The binder covers one edge of a β-sheet, with its neighbouring loops, on a fibronectin type-III domain of mouse Ephrin type-A receptor 8. All structures and effects described here come from a structure prediction model rather than from measurement, and real binding may differ.

Target sequence: PPSAPVNLISSVNGTSVTLEWAPPLDPGGRSDITYNAVCRRCPWALSHCEACGSGTRFVPQQTSLAQASLLVANLLAHMNYSFWIEAVNGVSNLSPEPRSAAVVNITTNQA

Starting minibinder, 93 residues: LPDGSTSVPASATVDSNGNVTVRVDADGVTYQFNNKYPVKPMTVQATIDVATDDVDLTFTADDDDDEEAARLRRAIRSILRRVARRIRARRRQ

Co-folded model of the target and the binder:
């Protein structure tokens, strides 16, 4: 499986977050890399995290991203969020190894 | 530009476990990067010139040519140059 994406940067603008990263250093020998994003919200400072609710928008999409960037919109104001970006290729789902993910934790501002 | 618009402050902190957080607030946007380095706890203050990508760093800890601290300084400069480019791109819109 591919290694984790590198150089993940978050840009928080109000209740929207833009995530940008670079491809993994080890793509697993393939060029068919796509990315999946996991969104958790953590009302209590990275403890007791939960899924980011159905109103959260992912642009262009949350899974099978073909680009190294993602906009996450409609987040709650003044809320702690944790984002994981994992890189996958066509054989990653057959590997027993845990997938590596780049992680960033942010806090949103007011709407 | 008067204007701290070309001179942007930034900070980084390193905790007792080597977790580094780099943060820049500019134009209502918070840019953040996290990583881990084997260095002593410290605080770094920085100023970015977003027009030139020049980065000035000030460390609270001593810098008597510790190789780990030098590696961290280079990493922080690299991150901040990336942030500077994003600030410029956003300002052009």
């Amino acid at each position: 499986p591919p290694s984790a994406p590198v150089n993940l940067i978050s840009s928080v603008n109000g209740t929207s977050v833009t995530l940008e990263w670079a491809p993994p250093l080890d793509p697993g020998g393939r060029s068919d890399i796509t990315y999946n994003a996991v969104c958790r919200r953590c009302p209590w400072a990275l403890s007791h995290c939960e899924a980011c609710g159905s109103g959260t928008r992912f642009v262009p999409q949350q899974t099978s991203l073909a680009q190294a960037s993602l906009l996450v919109a409609n987040l709650l104001a003044h809320m702690n969020y944790s984002f994981w970006i994992e890189a996958v290729n066509g054989v990653s789902n057959l590997s027993p190894e845990p997938r590596s993910a780049a992680v960033v934790n942010i806090t949103t501002n007011q709407a | 530009l008067p204007d701290g618009s070309t001179s942007v402050p930034a900070s980084a902190t390193v905790d007792s476990n080597g977790n580094v957080t780099v943060r820049v607030d500019a134009d209502g946007v918070t840019y953040q990067f996290n990583n881990k380095y084997p260095v002593k706890p410290m605080t770094v203050q920085a100023t970015i010139d977003v027009a030139t990508d020049d980065v000035d760093l000030t460390f609270t800890a001593d810098d008597d040519d510790d190789e780990e601290a030098a590696r961290l300084r280079r990493a922080i400069r690299s991150i901040l140059r990336r942030v500077a480019r994003r600030i410029r791109a956003r300002r052009r819109q």

The binder's third strand pairs with the target's edge through backbone hydrogen bonds, Thr30 to target Val12 and Gln32 to target Ser10. Binder Val29, Tyr31 and Phe33 lay their side chains along the same stretch. From the binder's helix, Arg82 reaches target Asn7 and Ile9, and Arg86 forms a salt bridge with target Glu20. All mutations are in the binder, and each candidate is built on the incumbent, the best design so far.

Candidate 1 is V29I/Y31R, on the pairing strand. Val29 rests against target Ser11 and Asn13, and Tyr31 also covers Ser11. The candidate is predicted to bind far more weakly than the start, and no reliable bound structure emerges. Extra bulk at 29 or a flexible charge replacing the ring at 31 may spoil the fit over Ser11, but the two effects cannot be separated.

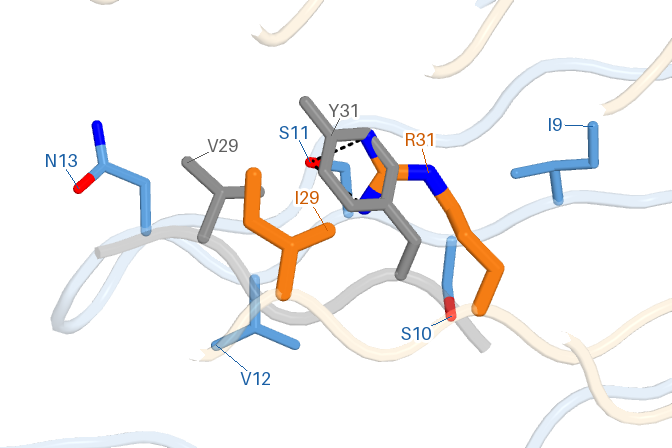
V29I and Y31R beside target Ile9 through Asn13, with old side chains gray, new ones orange and target residues blue. Each close-up shows one of several predicted models, with close polar atoms joined by dashes; only those that persist from model to model count as bonds in the text.

Candidate 2, F33L/R90A, changes a strand residue that lies against target Asn7, Leu8 and Ile9, and a helix residue that only grazes target Asn13. Predicted binding is weaker, so the start stays. The model cannot place this binder with confidence. Leucine may fit the ring's site poorly, although the arginine is lost at the same time.

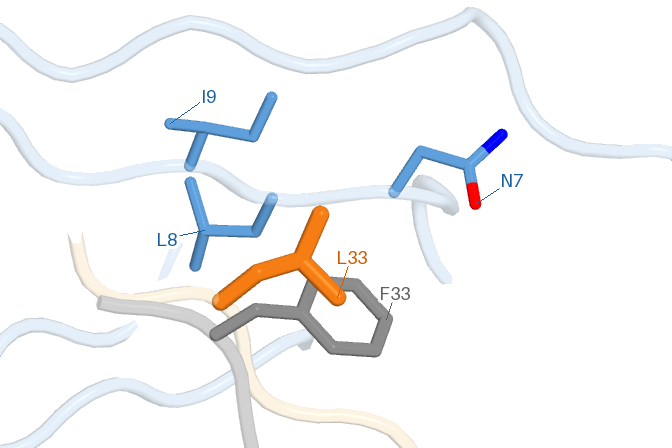
F33L next to target Asn7, Leu8 and Ile9.

Candidate 3 carries A89R/R90A near the end of the helix, where Ala89 has no lasting target contact and Arg90 brushes Asn13. It is predicted to bind about as tightly as the incumbent and is not kept. Neither new residue engages the target, and binder Arg82 loses its hydrogen bond to the backbone of target Asn7. Arg90 looks dispensable, which makes F33L the likelier cause of the previous result.

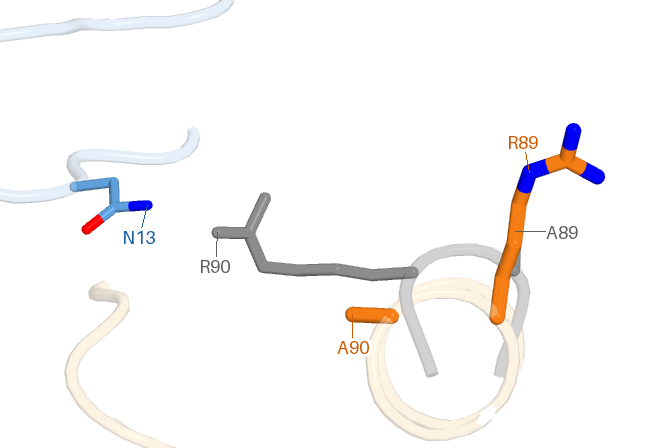
A89R and R90A with target Asn13.

Candidate 4 makes T30L/Y31K. Thr30 shares a backbone hydrogen bond with target Val12, while Tyr31 sits on target Ser11. Much weaker binding is predicted, and the pair is dropped. The docking is too uncertain to show new contacts. Threonine and tyrosine both favour β-strands, so replacing them may loosen the pairing as well as uncover Ser11.

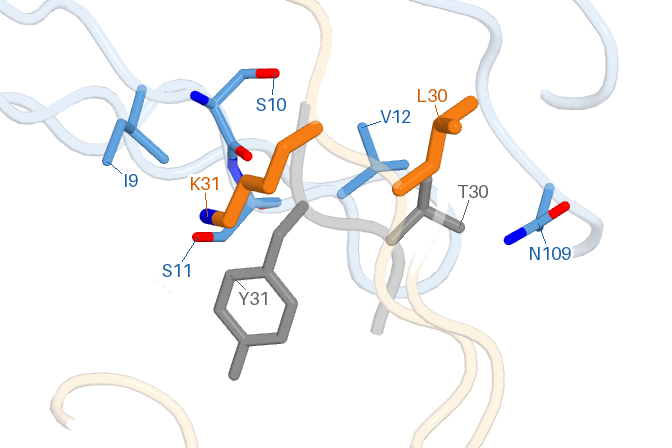
T30L and Y31K, overlaid on the incumbent's pose, with target Ile9 through Val12 and Asn109.

Candidate 5 is V29Q/Q32M. Val29 contacts target Ser11 and Asn13, and Gln32 both pairs with target Ser10 and hydrogen bonds to the backbone of target Asn105. This variant is predicted to bind far more weakly and is set aside, with no dependable pose. Methionine cannot reproduce the hydrogen bonding of an amide, and glutamine at 29 replaces a compact nonpolar group. Either could account for the loss.

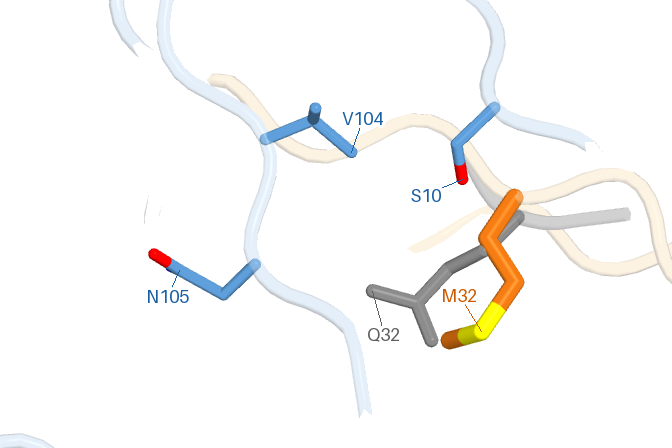
Q32M among target Ser10, Val104 and Asn105.

Candidate 6, Q32M/R86V, alters the same link to target Ser10 and Asn105, together with the arginine that bridges to target Glu20. The model expects it to bind more weakly, leaving the start in place. Its position on the target is unresolved. Both mutations exchange a polar partner for a hydrophobic side chain, a plausible cost, though neither is tested alone.

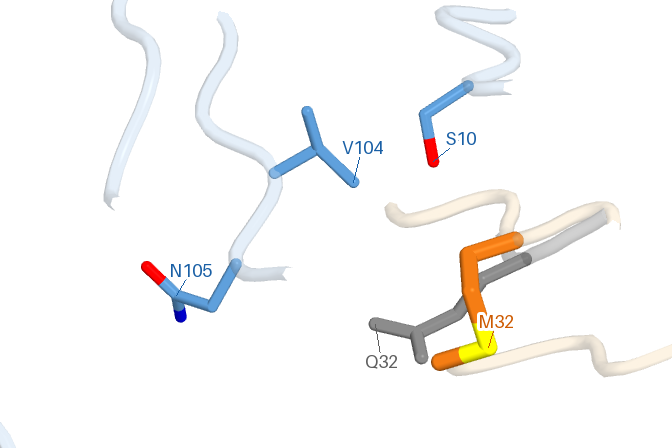
Binder position 32 with Q32M, near target Ser10, Val104 and Asn105.

Candidate 7 introduces N35T/I79F, one on the pairing strand and one on the helix. Neither Asn35 nor Ile79 touches the target consistently. The candidate is predicted to bind more tightly and becomes the incumbent. Thr35 hydrogen bonds to target Asn7, Phe79 rests on target Ile9, and binder Asn34 gains a backbone hydrogen bond with target Leu8. Some contacts fall away: Val29 against target Ser11, the Arg82 bond to target Asn7, and the packing of Arg86 on target Glu20. A longer strand pairing and a ring large enough to reach a hydrophobic side chain probably outweigh these, with the credit belonging to the pair.

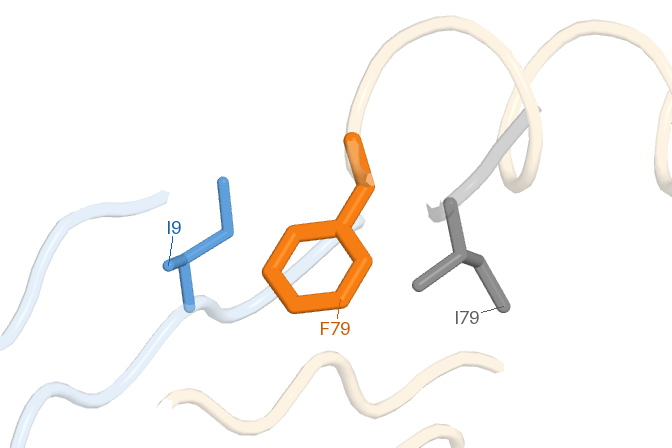
I79F beside target Ile9.

Candidate 8 is T30F/R82P. Thr30 pairs with target Val12, and Arg82 now only skims target Ile9 and Glu20. Binding is predicted to be far weaker, so both mutations are discarded. There is no trustworthy complex to inspect. Proline lacks the backbone NH that a helix needs and may distort it, while phenylalanine could crowd the paired strands.

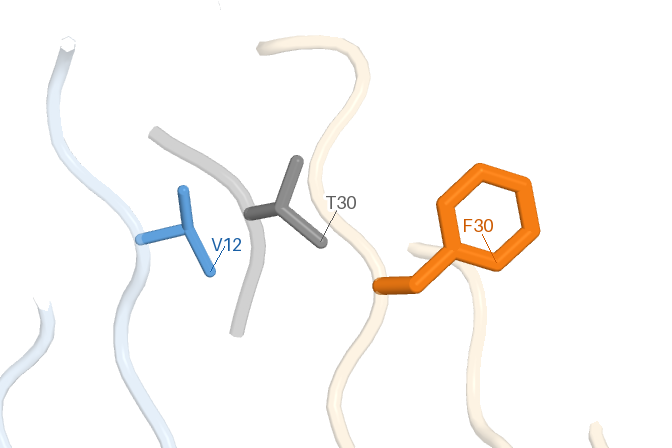
T30F, superimposed on the incumbent's pose, with target Val12.

Candidate 9, A12G/D66S, changes the binder's first strand and a loop. Neither Ala12 nor Asp66 has a persistent target contact. It is predicted to bind far more tightly and takes over as incumbent, retaining N35T/I79F. Gly12 and Ser66 also make no steady contact, so their contacts do not explain the gain. An indirect effect on the binder's fold is possible.

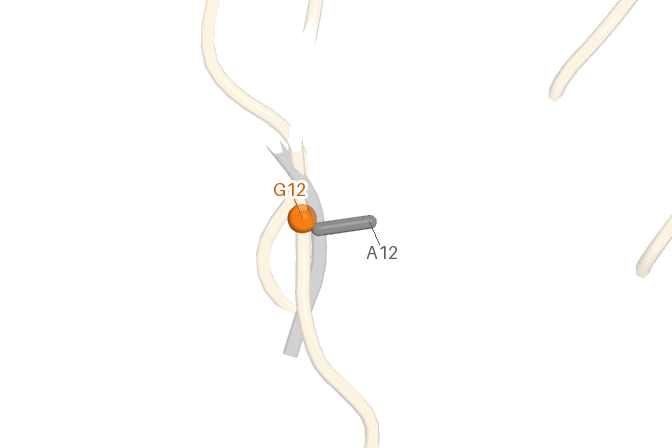
A12G in the binder, with no target residue near enough to draw.

Candidate 10 carries N34S/R90L. Asn34 pairs through its backbone with target Leu8, and Arg90 lightly touches target Asn13. The prediction is for weaker binding, and the incumbent holds. Ser34 keeps the backbone bond, but Leu90 makes no lasting contact and binder Arg86 loses its salt bridge to target Glu20. That lost charge pair may be the cost, though which mutation disturbs it is unclear.

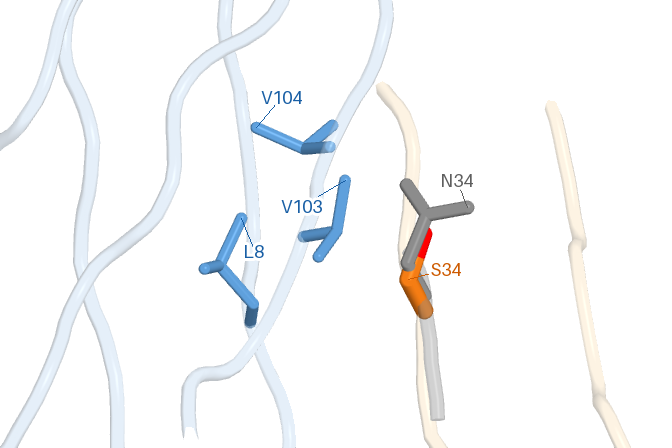
N34S with target Leu8, Val103 and Val104.

Candidate 11 is N34H/R82L. In the incumbent, Asn34 bonds to the backbone of target Leu8 and Arg82 leans on target Ile9. Predicted binding is essentially unchanged, and the pair is not adopted. His34 keeps the backbone bond, packs against target Leu8 and Val104, and hydrogen bonds to target Ser10. Meanwhile Leu82 scarcely reaches Ile9, and binder Gln32 loses its bond to target Asn105. The gains and losses appear to cancel.

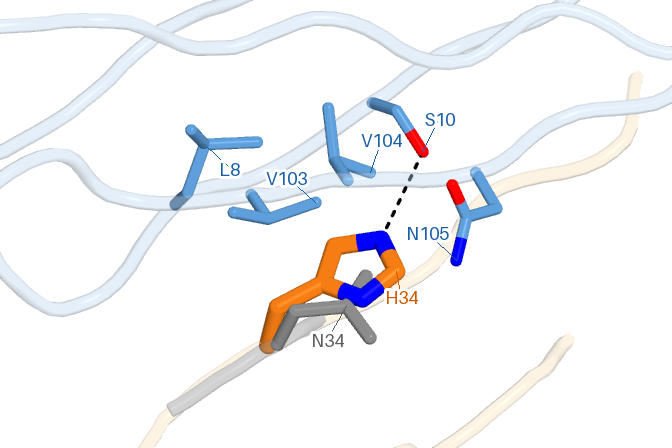
N34H amid target Leu8, Ser10, Val103, Val104 and Asn105.

Candidate 12 makes Q32R/F79Y. Gln32 links target Ser10 and Asn105, and Phe79 covers target Ile9. It is predicted to bind much more weakly and is dropped, without a convincing bound arrangement. Arginine may be too long for the Asn105 bond, or the tyrosine hydroxyl may sit badly at a nonpolar contact.

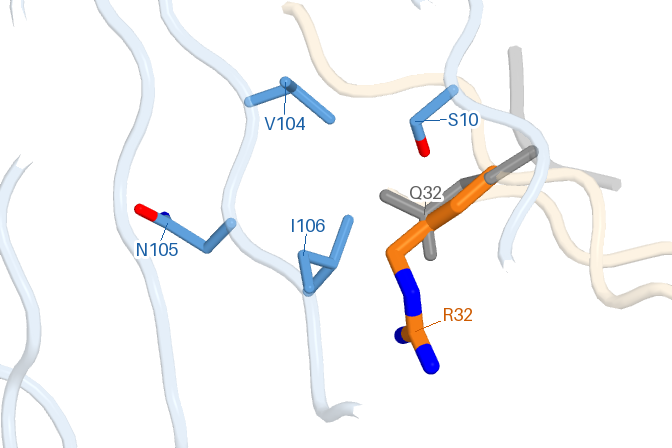
Q32R near target Ser10, Val104, Asn105 and Ile106.

Candidate 13, F33I/R82K, replaces a ring that now contacts only target Asn7 and the arginine lying on target Ile9. The model sees little difference in binding, so the incumbent remains. Ile33 touches both Asn7 and Ile9, and Lys82 forms a salt bridge with target Glu20. An aromatic ring thus seems unnecessary at 33. Isoleucine, being β-branched, may suit the strand better than leucine does, although the accompanying mutations differ.

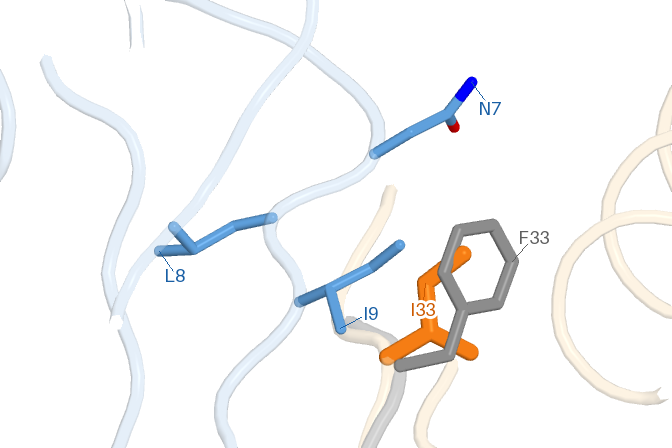
F33I alongside target Asn7, Leu8 and Ile9.

Candidate 14 is F79W/R82E, changing both helix residues that rest on target Ile9. Weaker binding is expected, and neither mutation is carried forward. Trp79 still meets Ile9, but Glu82 has no stable contact. Its negative charge may be repelled by target Glu20, which would fit the tolerance of lysine and leucine here. A cost from the larger ring is also possible.

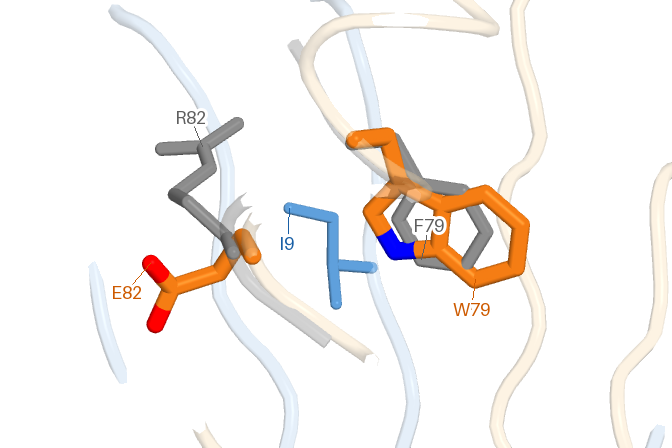
F79W and R82E with target Ile9.

Candidate 15 carries N34W/R90N, at the backbone partner of target Leu8 and the arginine that grazes target Asn13. It is predicted to bind more weakly and is not retained. Trp34 preserves the backbone bond and adds packing on Leu8, while Asn90 holds no contact. These changes do not clearly explain the decline, and they show that an added contact need not improve a design.

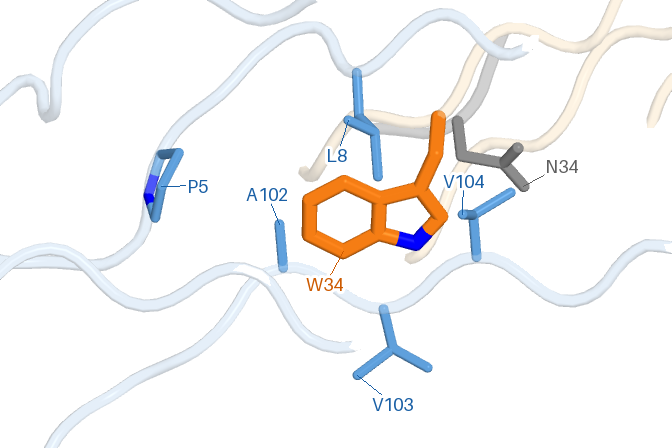
N34W with target Pro5, Leu8, Ala102, Val103 and Val104.

Candidate 16 is F33H/R86Y. Phe33 lies against target Asn7, and Arg86 pairs its charge with target Glu20. The computed binding is far weaker, and the incumbent stands. The model finds no settled placement. Tyrosine cannot supply the salt bridge, and histidine is more polar than the phenylalanine or isoleucine accepted at 33, so both may contribute.

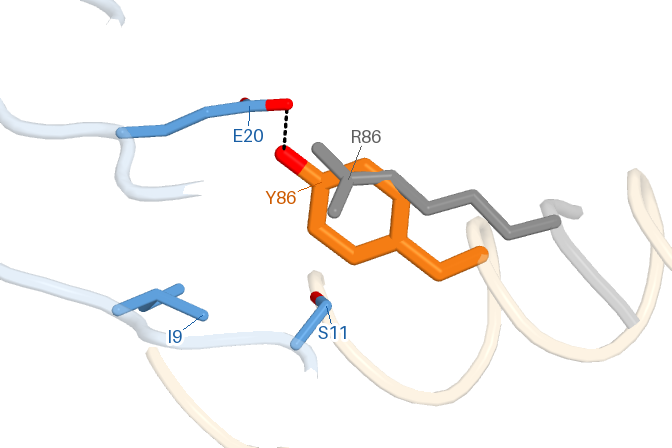
R86Y near target Ile9, Ser11 and Glu20.

The best design overall is candidate 9, which carries A12G/N35T/D66S/I79F and is predicted to bind far more tightly than the start.

Final sequence: LPDGSTSVPASGTVDSNGNVTVRVDADGVTYQFNTKYPVKPMTVQATIDVATDDVDLTFTADDDDSEEAARLRRAIRSFLRRVARRIRARRRQ

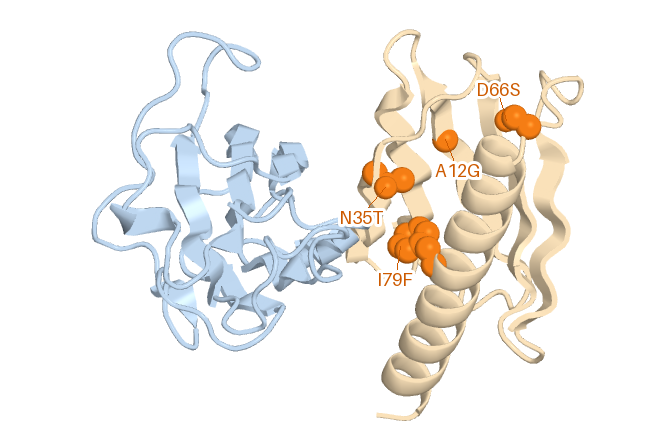
The whole final complex, with the target pale blue, the binder pale orange and the side chains that differ from the start as orange spheres.

For this target, the predictions favour a binder strand whose positions 30, 32 and 34 pair with the backbones of target Val12, Ser10 and Leu8. The preferred side chains along it are compact valine and threonine at 29 and 30, tyrosine at 31 over target Ser11, glutamine at 32 to reach target Asn105, and phenylalanine or isoleucine at 33. Asparagine or histidine serves at 34, and threonine at 35 offers a hydrogen bond to target Asn7. On the helix, they favour phenylalanine at 79 against target Ile9 and arginine at 86 opposite target Glu20, while 82 accepts arginine, lysine or leucine. Binder Gly12 and Ser66 are favoured together, for no evident structural reason.

Because the mutations come in pairs, the cautions are inferences. The predictions argue against charged residues at 31 or 32, bulky replacements at 30, proline or an acid at 82, and giving up the polar partners of target Asn105 and Glu20.